# Side-chain replacements in a minibinder against a DUF2188 protein

The target is a DUF2188 domain-containing protein from Rhizobiaceae, possibly represented here by a single domain.

Target sequence: MTWQIVLNDGSRHEVSGDIHFESVRGSKRICPSPIAASGDILVRAVEQHDIVLESPHGHHYKAAVEMVDGKWRVVGL

Starting binder, 69 residues: SIERDARIAAAQSPVVKELMGRGLPATPEEVVERLRGYFKNDRDREPGYELAKAVVIATKRGEARRRRQ

Folding the sequences together gives this model.
Amino acid sequence: MTWQIVLNDGSRHEVSGDIHFESVRGSKRICPSPIAASGDILVRAVEQHDIVLESPHGHHYKAAVEMVDGKWRVVGL
Amino acid sequence: SIERDARIAAAQSPVVKELMGRGLPATPEEVVERLRGYFKNDRDREPGYELAKAVVIATKRGEARRRRQ
Repeated sequence: MTWQIVLNDGSRHEVSGDIHFESVRGSKRICPSPIAASGDILVRAVEQHDIVLESPHGHHYKAAVEMVDGKWRVVGL
Repeated sequence: SIERDARIAAAQSPVVKELMGRGLPATPEEVVERLRGYFKNDRDREPGYELAKAVVIATKRGEARRRRQ
């Protein structure tokens, strides 16, 4: 029961982090949240630009991978 | 491969520090120049450059977001 990065080829890859939400006009989106994953997966995620984050409960969120202050983060789109 | 993924993961922090020295590199050629000799193993070199490129893209992405706030 972990967060997953879902890539365009449909593959799922474990990602760890304290993933946060914010409310925007009554809906939830992911606020910038630090993450860790294998470097190969992060490279692929960055190259795609838009990724899907899948929650431990199977919910999908549009997101992108960024780097701030030398740390990988996901952010809601 | 599992071995390649492990090498990339182990290199993430040092590669970030090397690239981010005094500001974002402007071009792929600058990334290669900053990392000259950093990767001593041929198996690490191409994955290292791919990781370095991803770091630059992701950093520019985060910088753009900060400017919008």

The site on the target combines a hydrophobic patch (Val43 and Val46 on a helix, Met67 and Trp72 on strands) with the acidic residues Asp40, Glu47 and Glu66. The starting binder meets it with helices 1 and 3. All structures and binding effects here are model predictions, and experiments might show something different.

## Trial 1

Binder Glu50 to Arg, in helix 3, improves predicted binding. The glutamate sits close to the like charge of target Glu47, whereas arginine forms a salt bridge with that residue and rests against it and target Val43. Turning repulsion into attraction probably explains the gain, and Arg50 is carried forward.

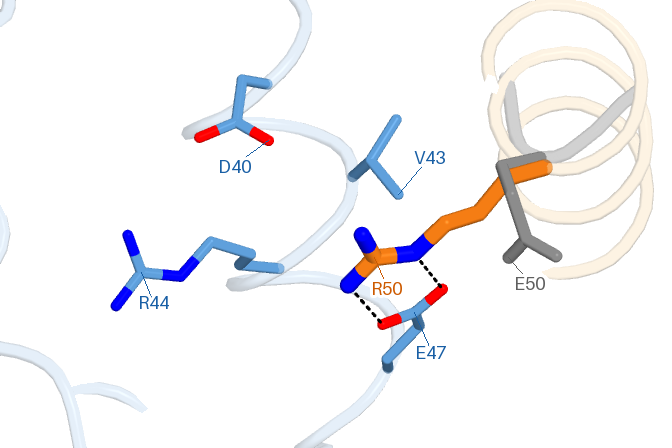
Glu50 to Arg, with the old side chain gray, the new one orange, and target Asp40, Val43, Arg44 and Glu47 blue. Throughout, dashed lines are the polar contacts of just the one model drawn; only those that persist from model to model count as bonds in the text.

## Trial 2

Helix 3 takes Val55 to Phe, Ala58 to Lys and Arg65 to Gln. Predicted binding is much weaker than for the best design so far. Beforehand, Val55 and Ala58 both lie against target Met67 and Trp72, and Arg65 pairs with target Glu66. The variant cannot be placed reliably, so crowding and a lost charge pair are only possible explanations.

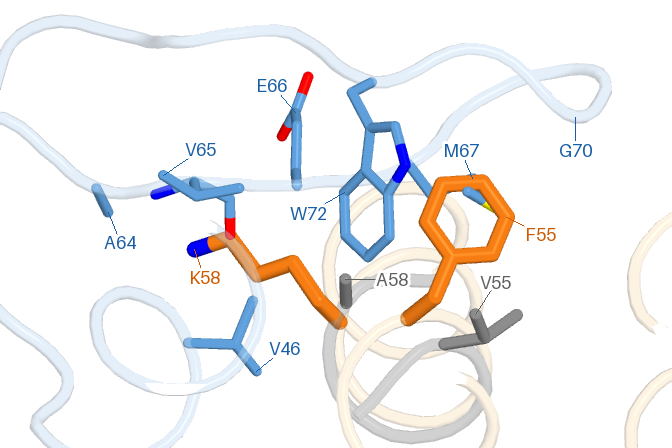
Ala58 to Lys and Val55 to Phe, overlaid on the earlier pose, with target Val46, Met67 and Trp72.

## Trial 3

Arg4 to Lys and Ile8 to Trp in helix 1, with Arg61 to Tyr in helix 3, are expected to reduce affinity. Position 4 loses a salt bridge to target Glu14, position 8 loses its faint contacts, and the binder shifts. Tyr61 still touches target His49 but lacks arginine's hydrogen bonds to the backbone of target Val46 and Val65. Any of these losses could contribute.

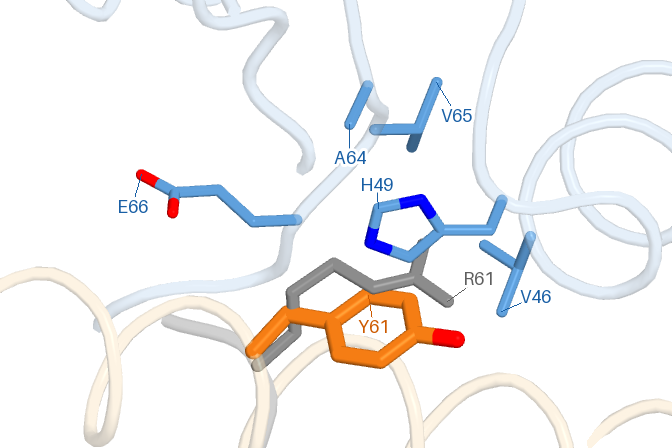
Arg61 to Tyr beside target Val46, His49 and Val65.

## Trial 4

With Ala6 to Asn in helix 1, predicted binding is essentially unchanged. Neither side chain makes lasting contact with the target, and a new contact between binder Gln12 and target Met67 brings no evident benefit. Ala6 stays.

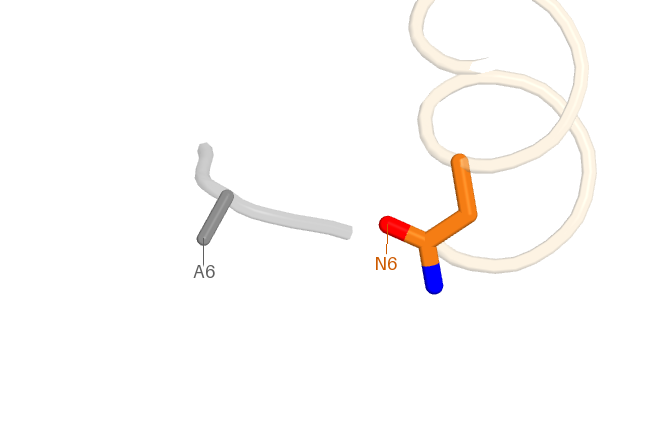
Ala6 to Asn, with the old binder overlaid on the new pose and no target residue near enough to draw.

## Trial 5

Combining Ser1 to His, Ala58 to Ile and Arg65 to His greatly reduces predicted binding, leaving no dependable model of the complex. Ser1, at the binder's tip, has no stable contact to lose. Ala58, however, shares a backbone hydrogen bond with target Met67, a close approach that branched isoleucine may obstruct. Histidine is also an unlikely substitute in Arg65's salt bridge.

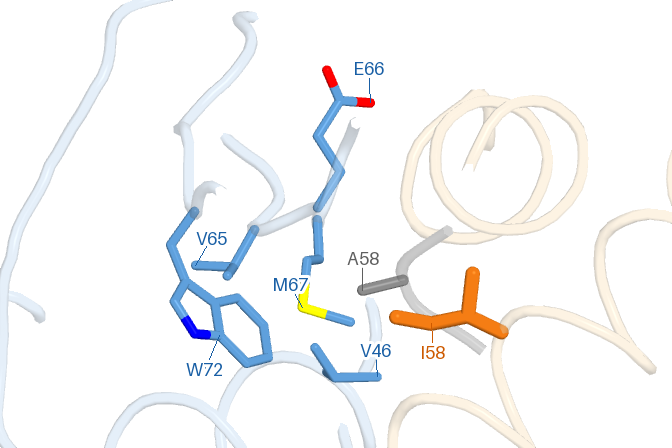
Ala58 to Ile among target Val46, Glu66, Met67 and Trp72.

## Trial 6

The replacements are Ser1 to Ile, Asp5 to Glu and Ala58 to Arg, and predicted binding is far weaker. Asp5, in helix 1, hydrogen-bonds to target Ser16 in the best design so far. The new contacts are uncertain, but a long arginine plausibly overfills the space around Ala58.

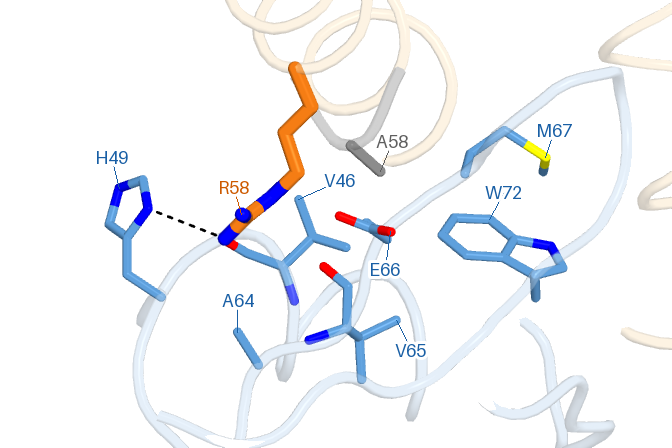
Ala58 to Arg with target Val46, His49, Glu66, Met67 and Trp72.

## Trial 7

Leu51 to Met, Ala54 to Ile and Val55 to Phe, all in helix 3, are expected to reduce affinity sharply. Together the original residues cover target Val43, Val46, Met67 and Trp72. The variant keeps this face hydrophobic yet finds no convincing placement, suggesting that shape matters as well as hydrophobicity.

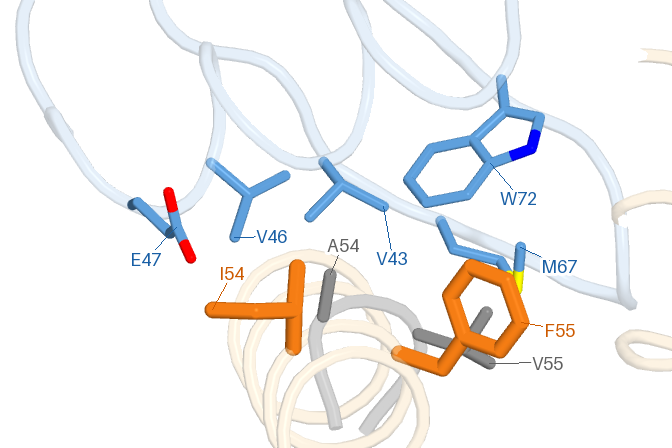
Ala54 to Ile and Val55 to Phe facing target Val43, Val46, Met67 and Trp72.

## Trial 8

After Asp5 to Ala, Ala58 to Leu and Arg65 to Lys, predicted binding is much weaker. Alanine cannot make Asp5's side-chain hydrogen bonds, leucine adds bulk facing target Met67 and Trp72, and lysine retains Arg65's charge. Without a trustworthy bound structure, their contributions remain unresolved.

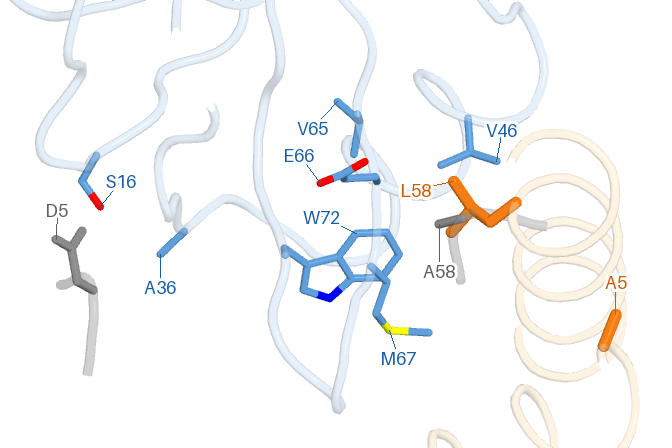
Ala58 to Leu and Asp5 to Ala, with target Ser16, Ala36, Val46, Met67 and Trp72.

## Trial 9

Ser13 to Ala (helix 1), Tyr38 to Arg (helix 2) and Glu46 to Arg (helix 3) are expected to enhance affinity. Unlike serine, Ala13 settles against target Met67. Neither arginine makes a persistent contact, though added positive charge may suit the acidic site. The binder shifts, bringing its Ile2 onto target Ala37 and Ser38 and its Asp5 into a hydrogen bond with the backbone of target Gly39, while its Leu51 leaves target Val43. All three replacements are kept, with none credited alone.

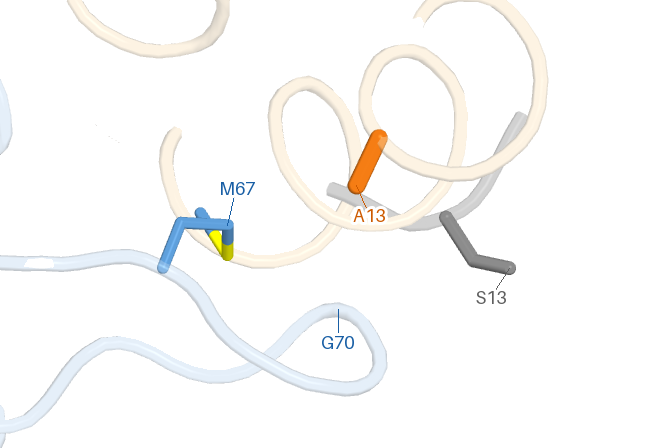
Ser13 to Ala near target Met67 and Gly70, with the old binder overlaid on the new pose.

## Trial 10

Ala58 to Leu, on its own, greatly reduces predicted binding relative to the updated design. Alanine nestles against target Glu66, Met67 and Trp72, while the leucine variant has no reliable bound arrangement. The likely cause is too little room where the two backbones meet.

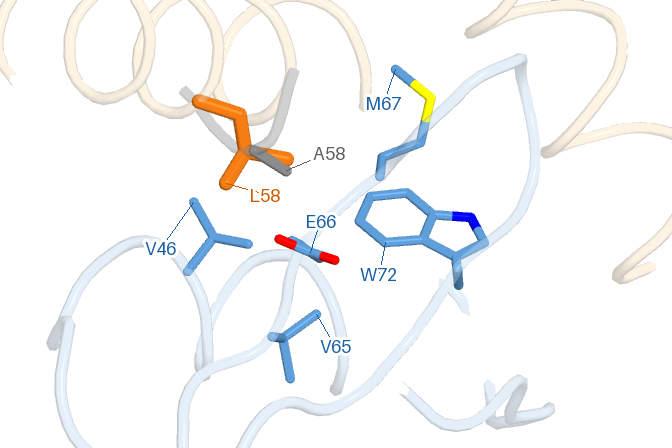
Ala58 to Leu among target Val46, Glu66, Met67 and Trp72.

## Trial 11

Ala13 to Ser, Asp44 to Glu and Arg50 to Leu make predicted binding far weaker. Ser13 gives up the contact with target Met67. Leu50 still touches target Val43 but cannot form the salt bridges that Arg50 now makes with target Asp40 and Glu47. Binder position 44, in helix 3, has no regular partner either way, so the other two replacements are the likelier causes.

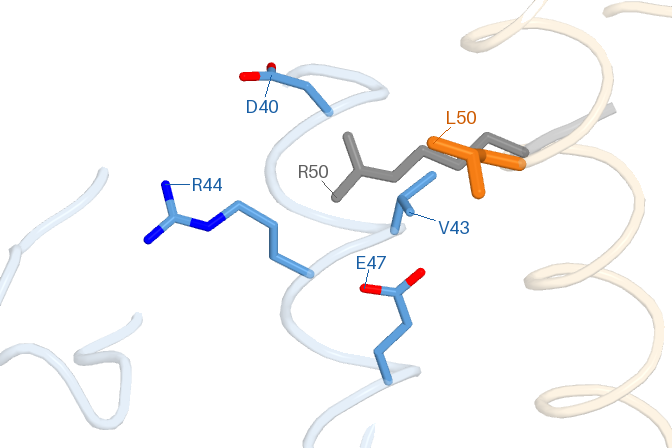
Arg50 to Leu beside target Asp40, Val43 and Glu47.

## Trial 12

Val55 to Ala is expected to reduce affinity substantially. Valine reaches both Met67 and Trp72 of the target, while alanine reaches only Trp72. The smaller side chain apparently leaves this hydrophobic patch underfilled.

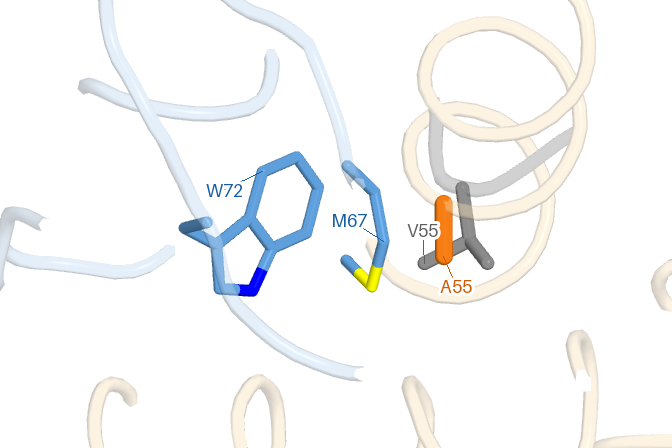
Val55 to Ala with target Met67 and Trp72.

## Trial 13

With Pro47 to Arg, early in the binder's helix 3, predicted binding is much stronger. Proline has no consistent partner, whereas arginine forms a salt bridge with target Asp40, the probable source of the gain. Binder Leu51 also meets target Gly39, although binder Arg50 loses its bridge to target Glu47. Arg47 joins the best design so far.

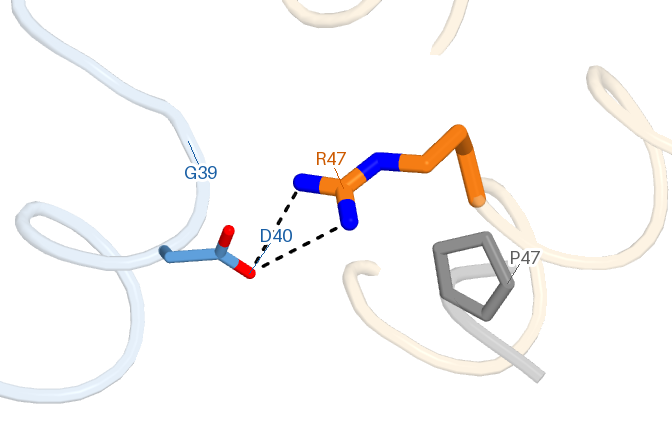
Pro47 to Arg beside target Gly39 and Asp40.

## Trial 14

Arg61 to His reduces predicted binding. Arginine lies along target His49 and hydrogen-bonds to the backbone of target Val46 and Val65, while histidine only grazes this area. Binder Thr59 also loses contact with target Met67. As with tyrosine in trial 3, a ring seems unable to match arginine's flexible reach and hydrogen-bond donors.

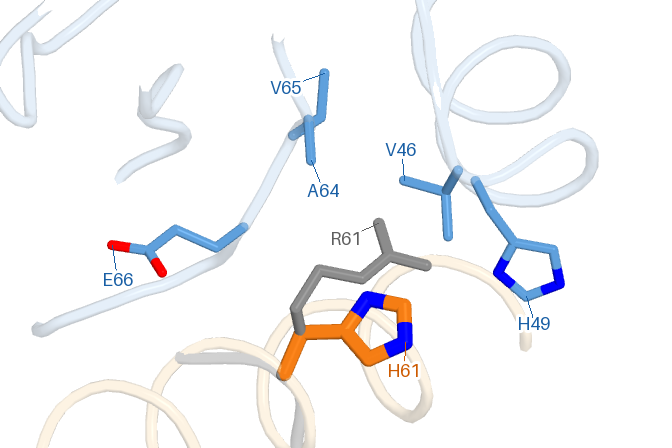
Arg61 to His with target Val46, His49, Val65 and Glu66.

## Trial 15

For Ala10 to Thr, Ala54 to Leu and Arg65 to Pro, predicted binding is greatly reduced, and the binder's position becomes uncertain. Ala10, in helix 1, merely brushes target Gly70. Leucine may crowd target Val43 and Val46, where Ala54 fits, while proline removes the charge that pairs with target Glu66 and could distort helix 3.

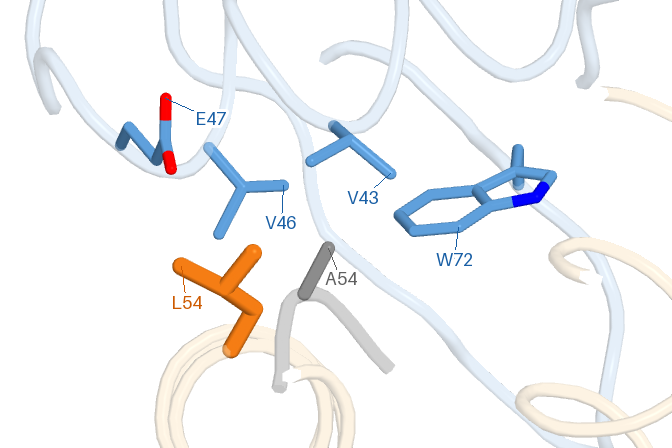
Ala54 to Leu facing target Val43, Val46, Glu47 and Trp72.

## Trial 16

Ile2 to Ala, Arg50 to Gln and Ala58 to Asn give much weaker predicted binding. No credible complex emerges. The replacements trim the side chain touching target Ala37, neutralize a partner of target Asp40, and put a larger, polar group at the closely packed position 58. Each could be costly.

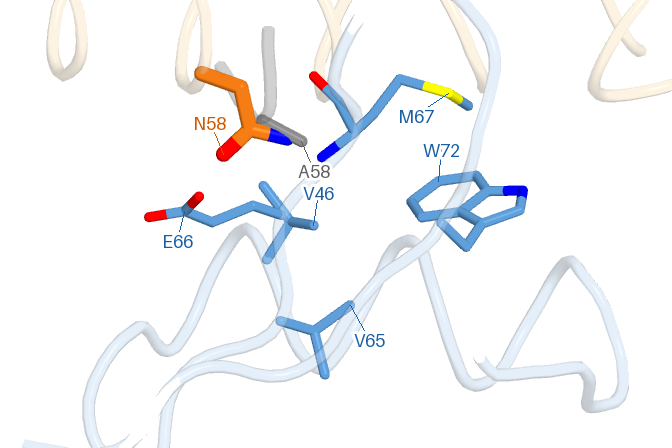
Ala58 to Asn among target Val46, Glu66, Met67 and Trp72.

## Trial 17

Together, Asp5 to Glu, Ala10 to Gly and Arg47 to Lys are expected to reduce affinity greatly. Glu5 loses the hydrogen bond to target Gly39 and only skims target Ser38, while Lys47 fails to hold target Asp40. Glycine may also destabilize helix 1.

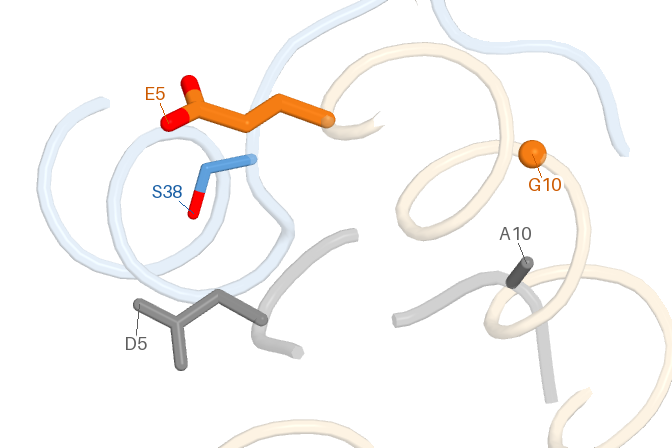
Asp5 to Glu and Ala10 to Gly with target Ser38, the old binder overlaid on the new pose.

## Trial 18

With Arg47 to Lys alone, predicted binding is weaker. Lysine keeps the salt bridge to target Asp40 this time, and mixed packing changes elsewhere offer no clear explanation. The drop is smaller than in trial 17, suggesting that one or both helix 1 replacements add to the loss there.

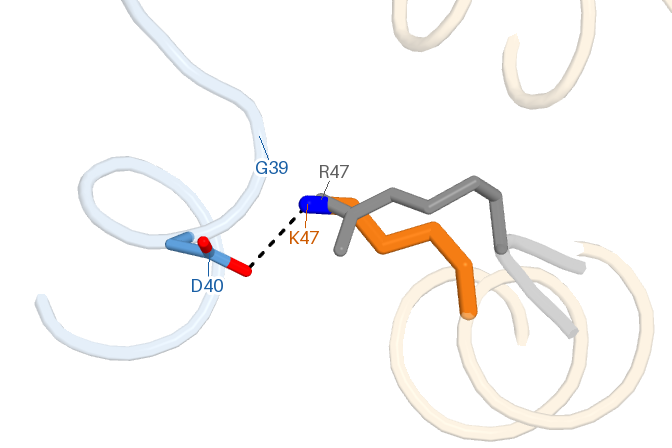
Arg47 to Lys beside target Gly39 and Asp40.

## Trial 19

Ala58 to Leu, now in the design carrying Arg47, makes predicted binding far weaker. Leucine touches target Val46, Glu66 and Met67 but loses both Trp72 and the backbone hydrogen bond to Met67. The binder shifts, and its Asp5 leaves target Gly39, consistent with extra bulk pushing it out of place.

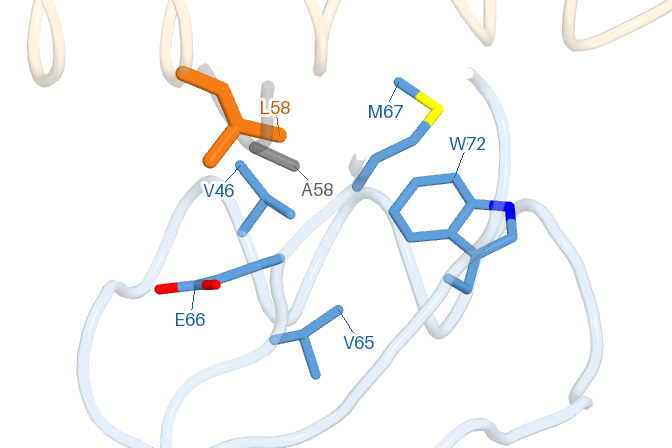
Ala58 to Leu with target Val46, Glu66, Met67 and Trp72.

## What the predictions favor

The best design overall comes from trial 13 and carries Ser13 to Ala, Tyr38 to Arg, Glu46 to Arg, Pro47 to Arg and Glu50 to Arg. Its interface is modelled with confidence, and its predicted binding is much stronger than the starting binder's.

Final sequence: SIERDARIAAAQAPVVKELMGRGLPATPEEVVERLRGRFKNDRDRRRGYRLAKAVVIATKRGEARRRRQ

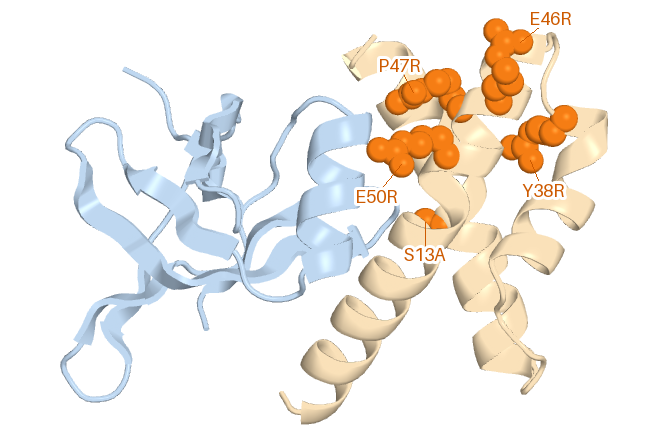
The final complex, with the target pale blue, the binder pale orange and side chains that differ from the start as orange spheres.

The predictions favor a closely fitted helix 3 over the target's hydrophobic patch. Binder Ala58 allows the two backbones to hydrogen-bond, and every variant with a larger residue there fares far worse. Position 55 favors valine over alanine, while Ala54 and Ile57 cover target Val46. Enlarging 54 or 55 looks unfavorable, though this is tested only in combinations.

Around that core, the favored residue is arginine: at binder positions 47 and 50 for target Asp40, at 61 for the target backbone and, less certainly, at 65 for target Glu66. Helix 1 adds nonpolar contacts through Ile2, Ala9 and Ala13, and a hydrogen bond through Asp5. The binder features to avoid are bulk at 58, a smaller side chain at 55, an acid at 50, a ring at 61 and lysine in place of arginine at 47.